Interviewer: The target is a DUF4325 domain-containing protein from Pseudomonadota, possibly just one domain of it: MKTKVFSPEGTDLASRRTAAQLRNQVTTVLQSGEKVAFDLSNVVSISESYADELFGVLALEHGITEFVESISIRSASPVVLRRIAESIKERLDHEKLQETIQTLVTAKHVQQSQALRNALK

The starting binder is a nanobody: EVQLVESGGGLVQPGGSLRLSCAASGRTDGIIGDGWFRQAPGQEREFVALISKSGSYADYSDSAKGRFTISRDNAKNTVYLQMNSLKPEDTGVYFCAAGLSSSHYELYWGQGTQVTVSS

Modelled complex:
């Protein structure tokens, strides 16, 4: 199993667009069956938007089990690691909440449609 | 147990603005996000806006986009809905809701606050 190493450019990772471009490259490598490592040794700070777009989205798409098996984070400071972990948790929690709302809205719509159908008899 | 109390409703003319508040108390440590819903008489409760616990994610219904802004102040455990360019169609009872990490397919609801936009 080969591991491709990515070293994000810059000391302060902040651009959601740059994070998305890197995520696209990472996705291509993962689809080929390879593993990925991020070298964060030069990274001093990471914004919530960058961490979400790169790591949050990857974790959501693969699920946390596959994410931790296929992706490693190297040489990151404790502060950067904590922000990454927080971004992953929040993305997954937000998806759960959106799914909950959608399920509740869909259930009520079905009930309204059934009641109307019954009344027209 | 988490408790949610809405405030800030009232009577306003079309084109006006209101700011709703939702204060959370009790066991708030499990909240993963909060939302606003509204219900007009004889209608189903409909989604208006959603915000994550950190405030980094916000989602809006089509009718709210561009006119309403959801925000939060975690130091006060309070979520806000700024409503601008109000229309008579926005009339209804506005409910705050919280999603918990321990719950699936459930929301915890406040009692609601009345918003009336008269033309």
């Amino acid at each position: 199993m080969k591991t491709k190493v990515f070293s994000p450019e810059g000391t302060d990772l902040a651009s959601r667009r740059t994070a998305a471009q890197l995520r696209n490259q990472v996705t291509t490598v993962l689809q080929s069956g390879e593993k990925v490592a991020f070298d964060l040794s030069n990274v001093v700070s990471i914004s919530e938007s960058y961490a979400d777009e790169l790591f949050g989205v990857l974790a959501l798409e693969h699920g946390i089990t596959e994410f931790v098996e296929s992706i490693s984070i190297r040489s990151a400071s404790p502060v950067v690691l904590r922000r990454i972990a927080e971004s992953i948790k929040e993305r997954l929690d937000h998806e759960k909440l959106q799914e909950t709302i959608q399920t509740l809205v869909t259930a009520k719509h079905v009930q309204q449609s059934q009641a109307l159908r019954n009344a027209l008899k | 147990e988490v408790q949610l109390v809405e405030s800030g409703g009232g009577l306003v003319q079309p084109g006006g603005s209101l700011r709703l508040s939702c204060a959370a108390s009790g066991r708030t440590d499990g909240i993963i996000g909060d939302g606003w819903f509204r219900q007009a008489p004889g209608q189903e409760r409909e989604f208006v806006a959603l915000i994550s616990k950190s405030g980094s994610y916000a989602d809006y219904s089509d009718s709210a986009k561009g006119r309403f802004t959801i925000s939060r102040d975690n130091a006060k455990n309070t979520v806000y809905l700024q409503m601008n360019s109000l229309k008579p169609e926005d009339t209804g009872v506005y409910f705050c809701a919280a999603g918990l990490s321990s719950s699936h397919y459930e929301l915890y609801w406040g009692q609601g606050t009345q918003v009336t936009v008269s033309s």

With each chain numbered sequentially, where do they meet?

Designer: On a helical surface of the target. The binder's CDR2 lies against target E90, H94 and L97, its CDR3 reaches K96, T100 and L104, and its framework residues F37 and F47 cover I101. Every structure and outcome here is computed, and none is measured.

Interviewer: Binder D59, in CDR2, hydrogen-bonds to target H94 and Q98. How would binding shift with D to S at position 59?

Designer: It is predicted to stay about the same, so we keep aspartate. Serine makes both hydrogen bonds too, which suggests the negative charge is dispensable.

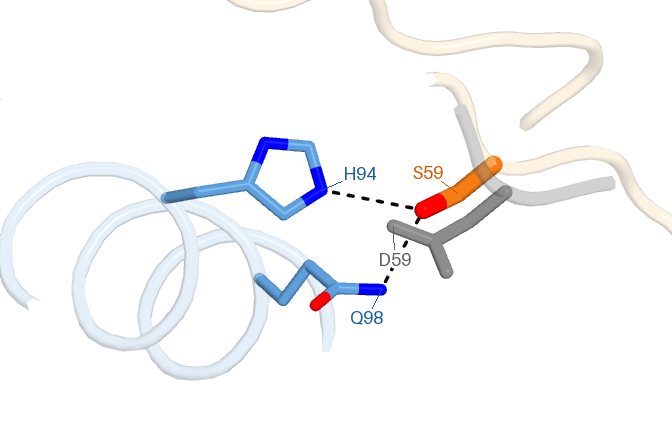
D to S at position 59 beside target H94 and Q98, with the old side chain gray, the new one orange and target residues blue. Each close-up shows one of several predicted models, with close polar atoms joined by dashes; the description keeps to bonds found in a majority of the models.

Interviewer: In CDR1, G33 grazes target L97. Is the mutant with G to I at position 33 predicted to bind better?

Designer: No, predicted worse. It has no reliable docked arrangement. A branched side chain may not fit here, or the loop may need glycine's backbone freedom.

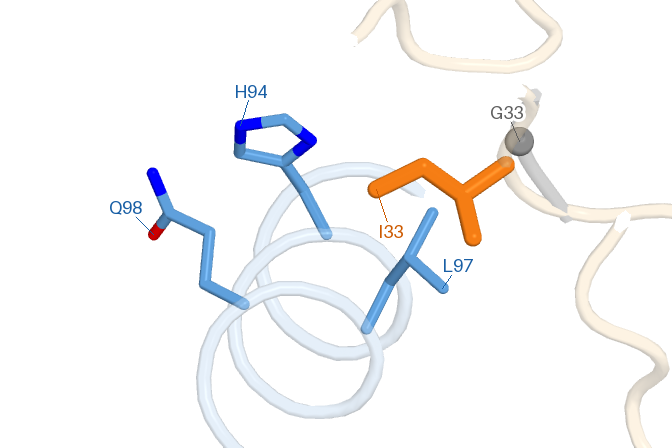
G to I at position 33, overlaid on the earlier pose, with target H94, L97 and Q98.

Interviewer: S102 in CDR3 has no lasting contact with the target. Does S to Y at position 102 make a weaker binder?

Designer: Yes, weaker in the prediction, and its placement becomes uncertain. Contacts don't explain this, though a large ring might disturb the loop.

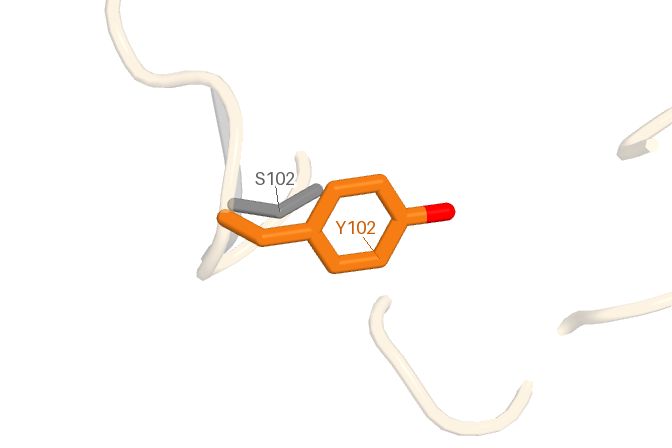
S to Y at position 102, overlaid on the earlier pose, with no target residue close enough to draw.

Interviewer: Its neighbor S103 just brushes target K96. Your verdict on S to W at position 103: tighter, looser or the same?

Designer: Looser, as modelled, with no convincing complex. Tryptophan is far bulkier than serine, and this part of CDR3 may be unable to accommodate it.

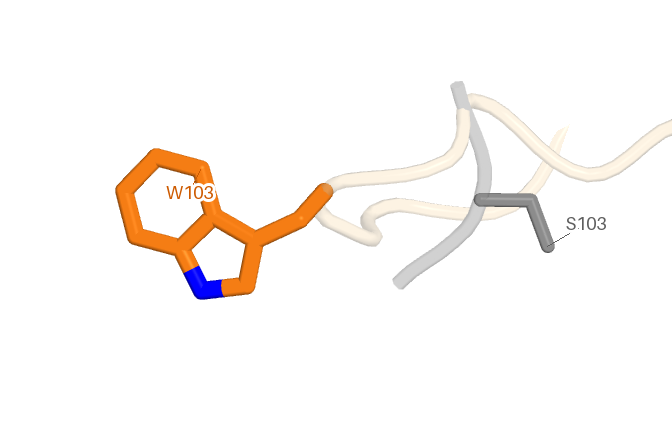
S to W at position 103, overlaid on the earlier pose, with no target residue within drawing range.

Interviewer: G99, also in CDR3, lightly touches target L97. What would G to L at position 99 do to binding?

Designer: It is expected to weaken, and the mutant finds no dependable position on the target. Two leucines could pack well in principle, but this glycine may be what lets the loop sit close to the helix.

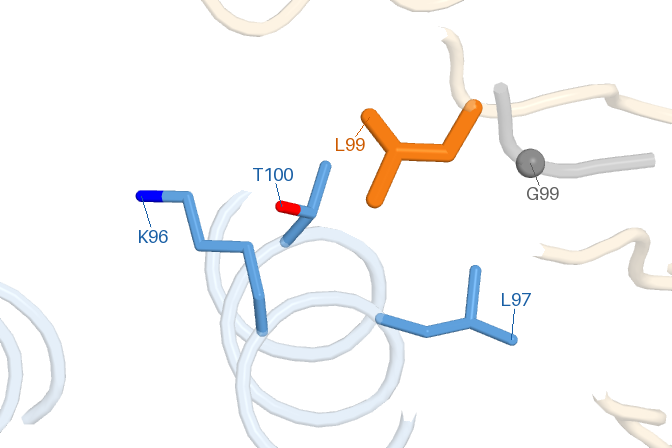
G to L at position 99, with target K96, L97 and T100.

Interviewer: Y105 in CDR3 skims target T100, T103 and L104. Does Y to W at position 105 give a better predicted binder?

Designer: No, a worse one. The predicted docking becomes unreliable, perhaps because the double ring is too wide for this spot.

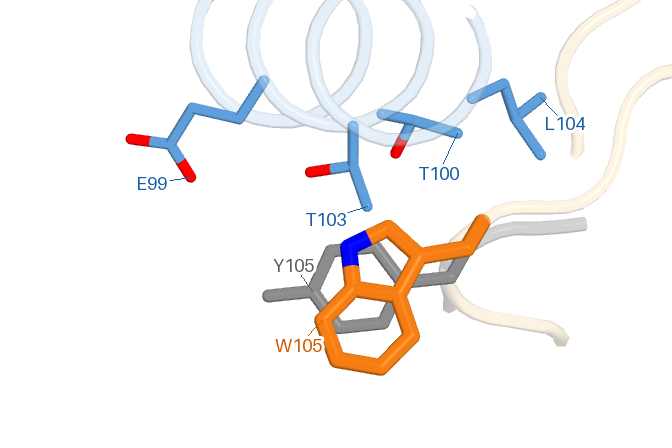
Y to W at position 105, with target E99, T100, T103 and L104.

Interviewer: In CDR2, K53 makes only glancing contact with target E90. I wonder whether K to D at position 53 weakens binding.

Designer: It does in the prediction, leaving no trustworthy pose. Reversing the charge near E90 plausibly turns attraction into repulsion. The working design is still the starting sequence.

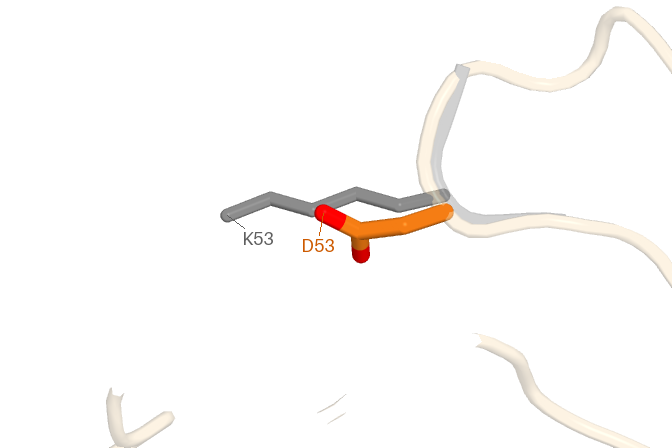
K to D at position 53, overlaid on the earlier pose, with no target residue near enough to show.

Interviewer: Binder S52, in the same loop, hydrogen-bonds to target E90. Tighter, looser or the same with S to T at position 52?

Designer: Tighter, by prediction, and this becomes the working design. Threonine keeps the hydrogen bond and also packs against target H94, probably using its extra methyl group. Elsewhere, binder I32 gains packing with K96 and S54 with E90, while L50 loses it with H94 and Y57 with target D52. The benefit likely comes from adding a little surface while preserving the hydroxyl.

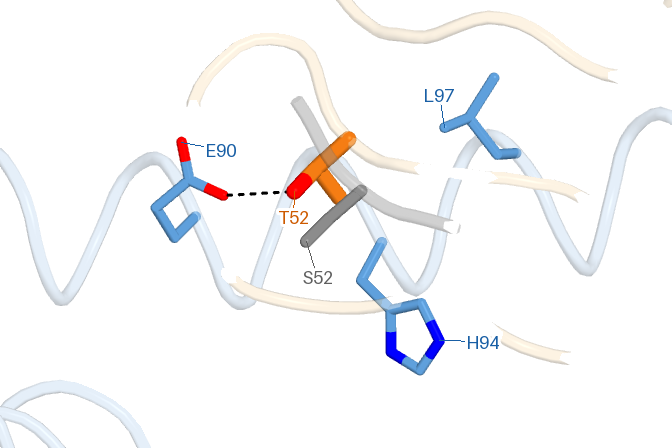
S to T at position 52, with target E90, H94 and L97.

Interviewer: S56 in CDR2 hardly reaches target E90. How would binding respond to S to R at position 56?

Designer: It is predicted to strengthen, so arginine joins T52 in the working design. It packs against target D52 and E90 and forms salt bridges with both. Its long, positive side chain seems well suited to this acidic patch, enough to outweigh the like charge of target R16 nearby.

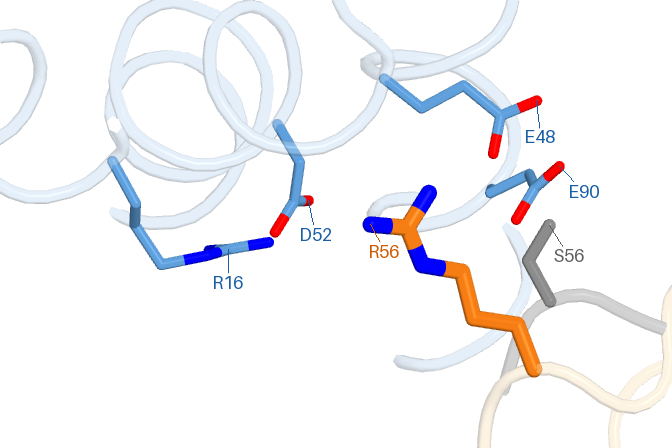
S to R at position 56, with target R16, E48, D52 and E90.

Interviewer: Binder D59 still hydrogen-bonds to target H94 and Q98. Is D to L at position 59 predicted to be an improvement?

Designer: No, predicted worse. Leucine rests against Q98 but makes neither hydrogen bond. Binder Y57 also loses its hold on target R91, although I32 gains packing with L97 and Y105 with E99. Since serine is tolerated, the position appears to need a hydrogen-bonding group, charged or not.

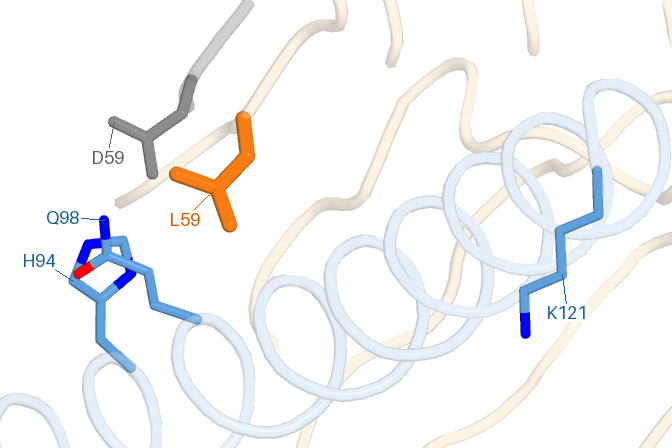
D to L at position 59, with target H94, Q98 and K121.

Interviewer: In the working design, Y105 lies against target T103. Is binding weaker with Y to I at position 105?

Designer: Yes, the computed binding is weaker. Isoleucine packs against K96 and T100 instead. Binder S101 and S103 lose their backbone hydrogen bonds to K96, and I32 trades K96 for L97. R56 gains a hydrogen bond to target S87 and D59 packs on H94, but these apparently don't compensate for dislodging CDR3.

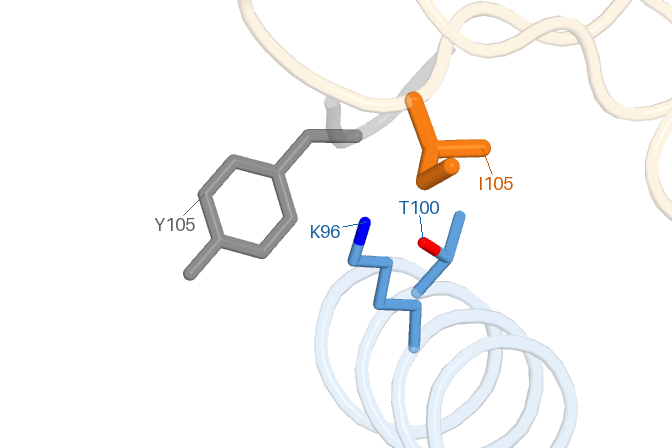
Y to I at position 105, with the old binder overlaid on the new pose and target K96 and T100 drawn.

Interviewer: Y57 in CDR2 hydrogen-bonds to target D52 and R91 and packs against E90, R91 and H94. Your verdict on Y to S at position 57?

Designer: Predicted tighter, and we carry it forward with T52 and R56. Serine gives up D52 and R91 but still touches H94, and it hydrogen-bonds to E90 through both side chain and backbone. Binder T52 also picks up hydrogen bonding and packing with E90. Removing the ring probably lets the loop settle around that glutamate, so even a residue with many contacts can be worth replacing.

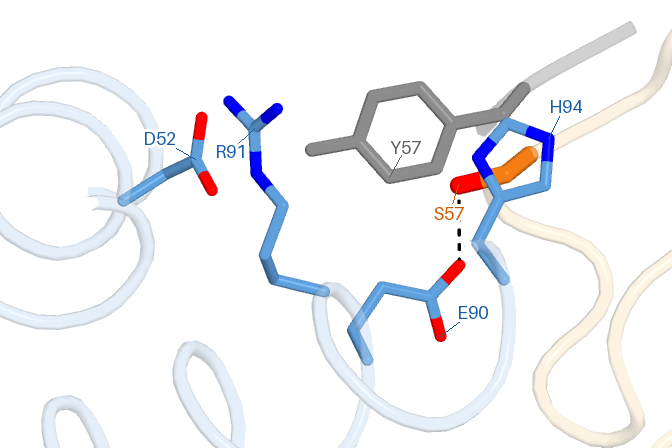
Y to S at position 57, with target D52, E90, R91 and H94.

Interviewer: I32 in CDR1 sits against target D93 and K96. How would I to L at position 32 shift binding?

Designer: It is expected to weaken. Leucine touches the same residues, so the contacts offer no explanation. Isoleucine's branch near the backbone may suit the loop better.

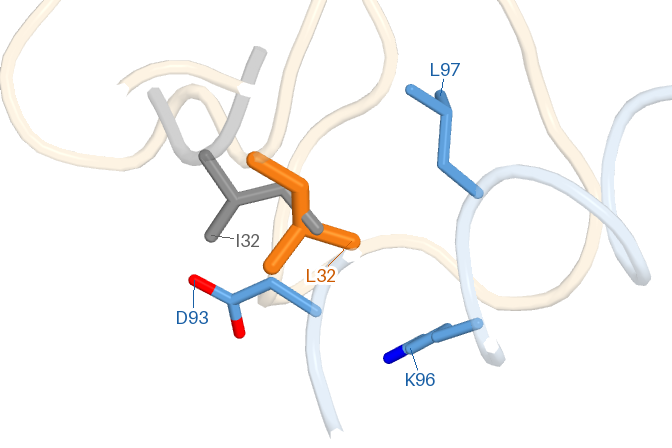
I to L at position 32, with target D93, K96 and L97.

Interviewer: A58 in CDR2 makes no consistent contact with the target. Is the mutant with A to V at position 58 predicted to bind better?

Designer: No, predicted comparable, so alanine stays. Valine doesn't engage the target either, which probably explains it. Binder R56 gains packing with E90, without evident benefit.

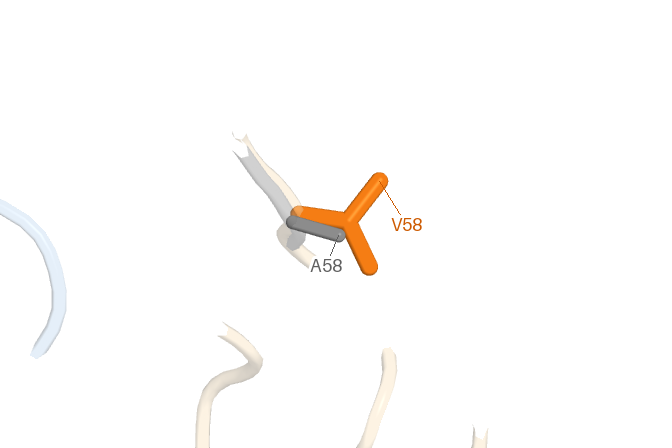
A to V at position 58, with no target residue close enough to draw.

Interviewer: The backbone of S101, in CDR3, hydrogen-bonds to target K96. Does S to E at position 101 weaken binding?

Designer: Not weaker, just about equivalent in the prediction, and we keep serine. Glutamate preserves the backbone bond but forms no salt bridge with the lysine. A contact made by the main chain can be fairly indifferent to the side chain.

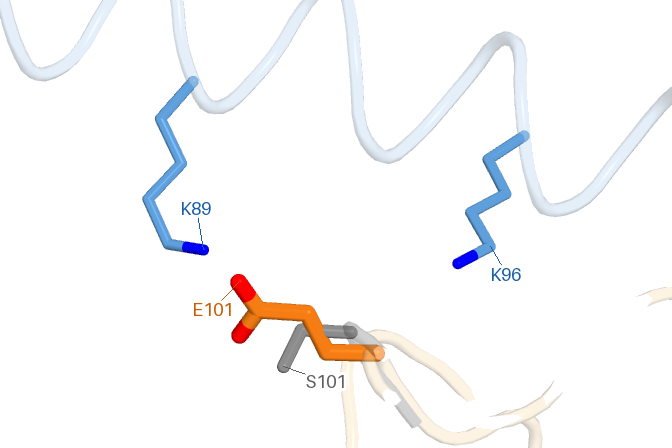
S to E at position 101, with target K89 and K96.

Interviewer: Y105 still rests on target T103. Tighter, looser or the same with Y to N at position 105?

Designer: About the same, as computed, so tyrosine stays. Asparagine also packs against T103, and the ring seems unnecessary. The tryptophan and isoleucine mutants both lack a polar tip like those of tyrosine and asparagine, which may matter, as may their shapes.

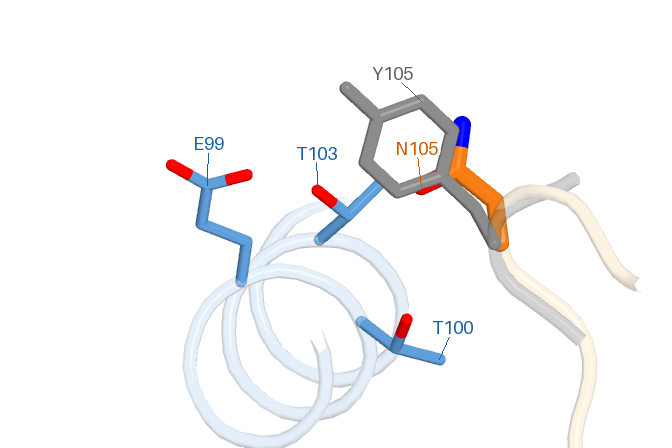
Y to N at position 105, with target E99, T100 and T103.

Interviewer: G33 remains in faint contact with target L97. What would G to L at position 33 do?

Designer: Predicted binding falls sharply, and no credible complex emerges. As with isoleucine, the added bulk may crowd the site or distort CDR1.

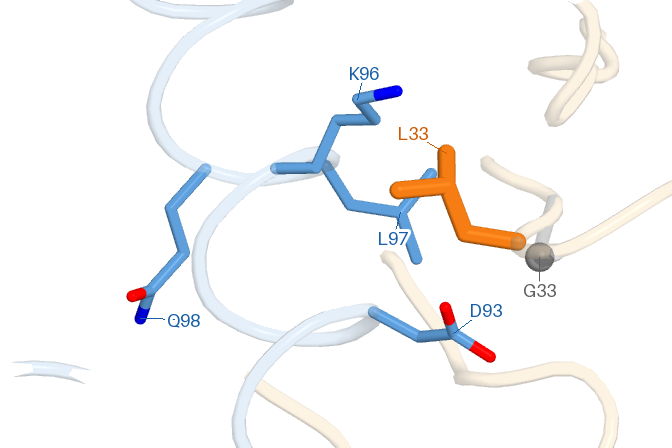
G to L at position 33, overlaid on the earlier pose, with target D93, K96, L97 and Q98.

Interviewer: At that same glycine beside target L97, is G to S at position 33 predicted to bind better?

Designer: No, predicted far worse, again without a reliable pose. Serine is small and polar, so hydrophobic bulk cannot be the whole problem. All three substitutions fit the idea that there is no room for a side chain, or that the backbone needs a shape only glycine adopts easily.

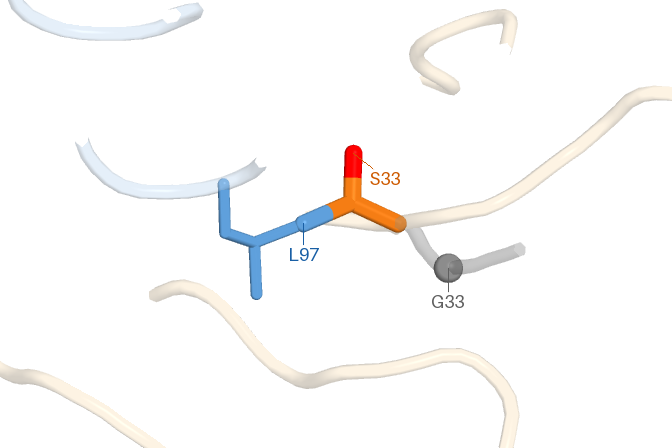
G to S at position 33, with target L97.

Interviewer: Which design comes out best overall?

Designer: The one with three CDR2 changes: S to T at position 52, S to R at position 56 and Y to S at position 57. It is predicted to bind far better than the start, with moderate confidence in the interface. Its sequence is: EVQLVESGGGLVQPGGSLRLSCAASGRTDGIIGDGWFRQAPGQEREFVALITKSGRSADYSDSAKGRFTISRDNAKNTVYLQMNSLKPEDTGVYFCAAGLSSSHYELYWGQGTQVTVSS

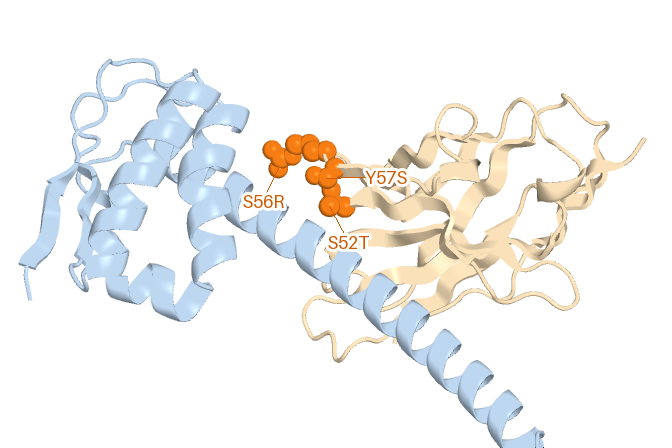
The whole final complex, with the target pale blue, the binder pale orange and side chains that differ from the start as orange spheres.

Interviewer: So what does this target want from a binder?

Designer: The predictions favor small hydroxyl-bearing residues around target E90, supplied by binder T52, S54 and S57, with T52 and S57 also leaning on H94. They favor arginine at 56 facing the acidic patch, though its partner varies: in the final model it pairs with target E48. Position 59 does best with a polar group for H94 and Q98.

The hydrophobic contacts come from binder F37, F47 and L50 on target I101, L50 on L97, and L107 on T100 and L104, although no mutant tests these. Isoleucine is preferred to leucine at 32, the backbone at 101 holds K96, and either tyrosine or asparagine at 105 serves against T103.

The predictions argue against replacing G33, putting a negative charge at 53 or a hydrophobic residue at 59, and adding bulk to CDR3 at 99, 102, 103 or 105.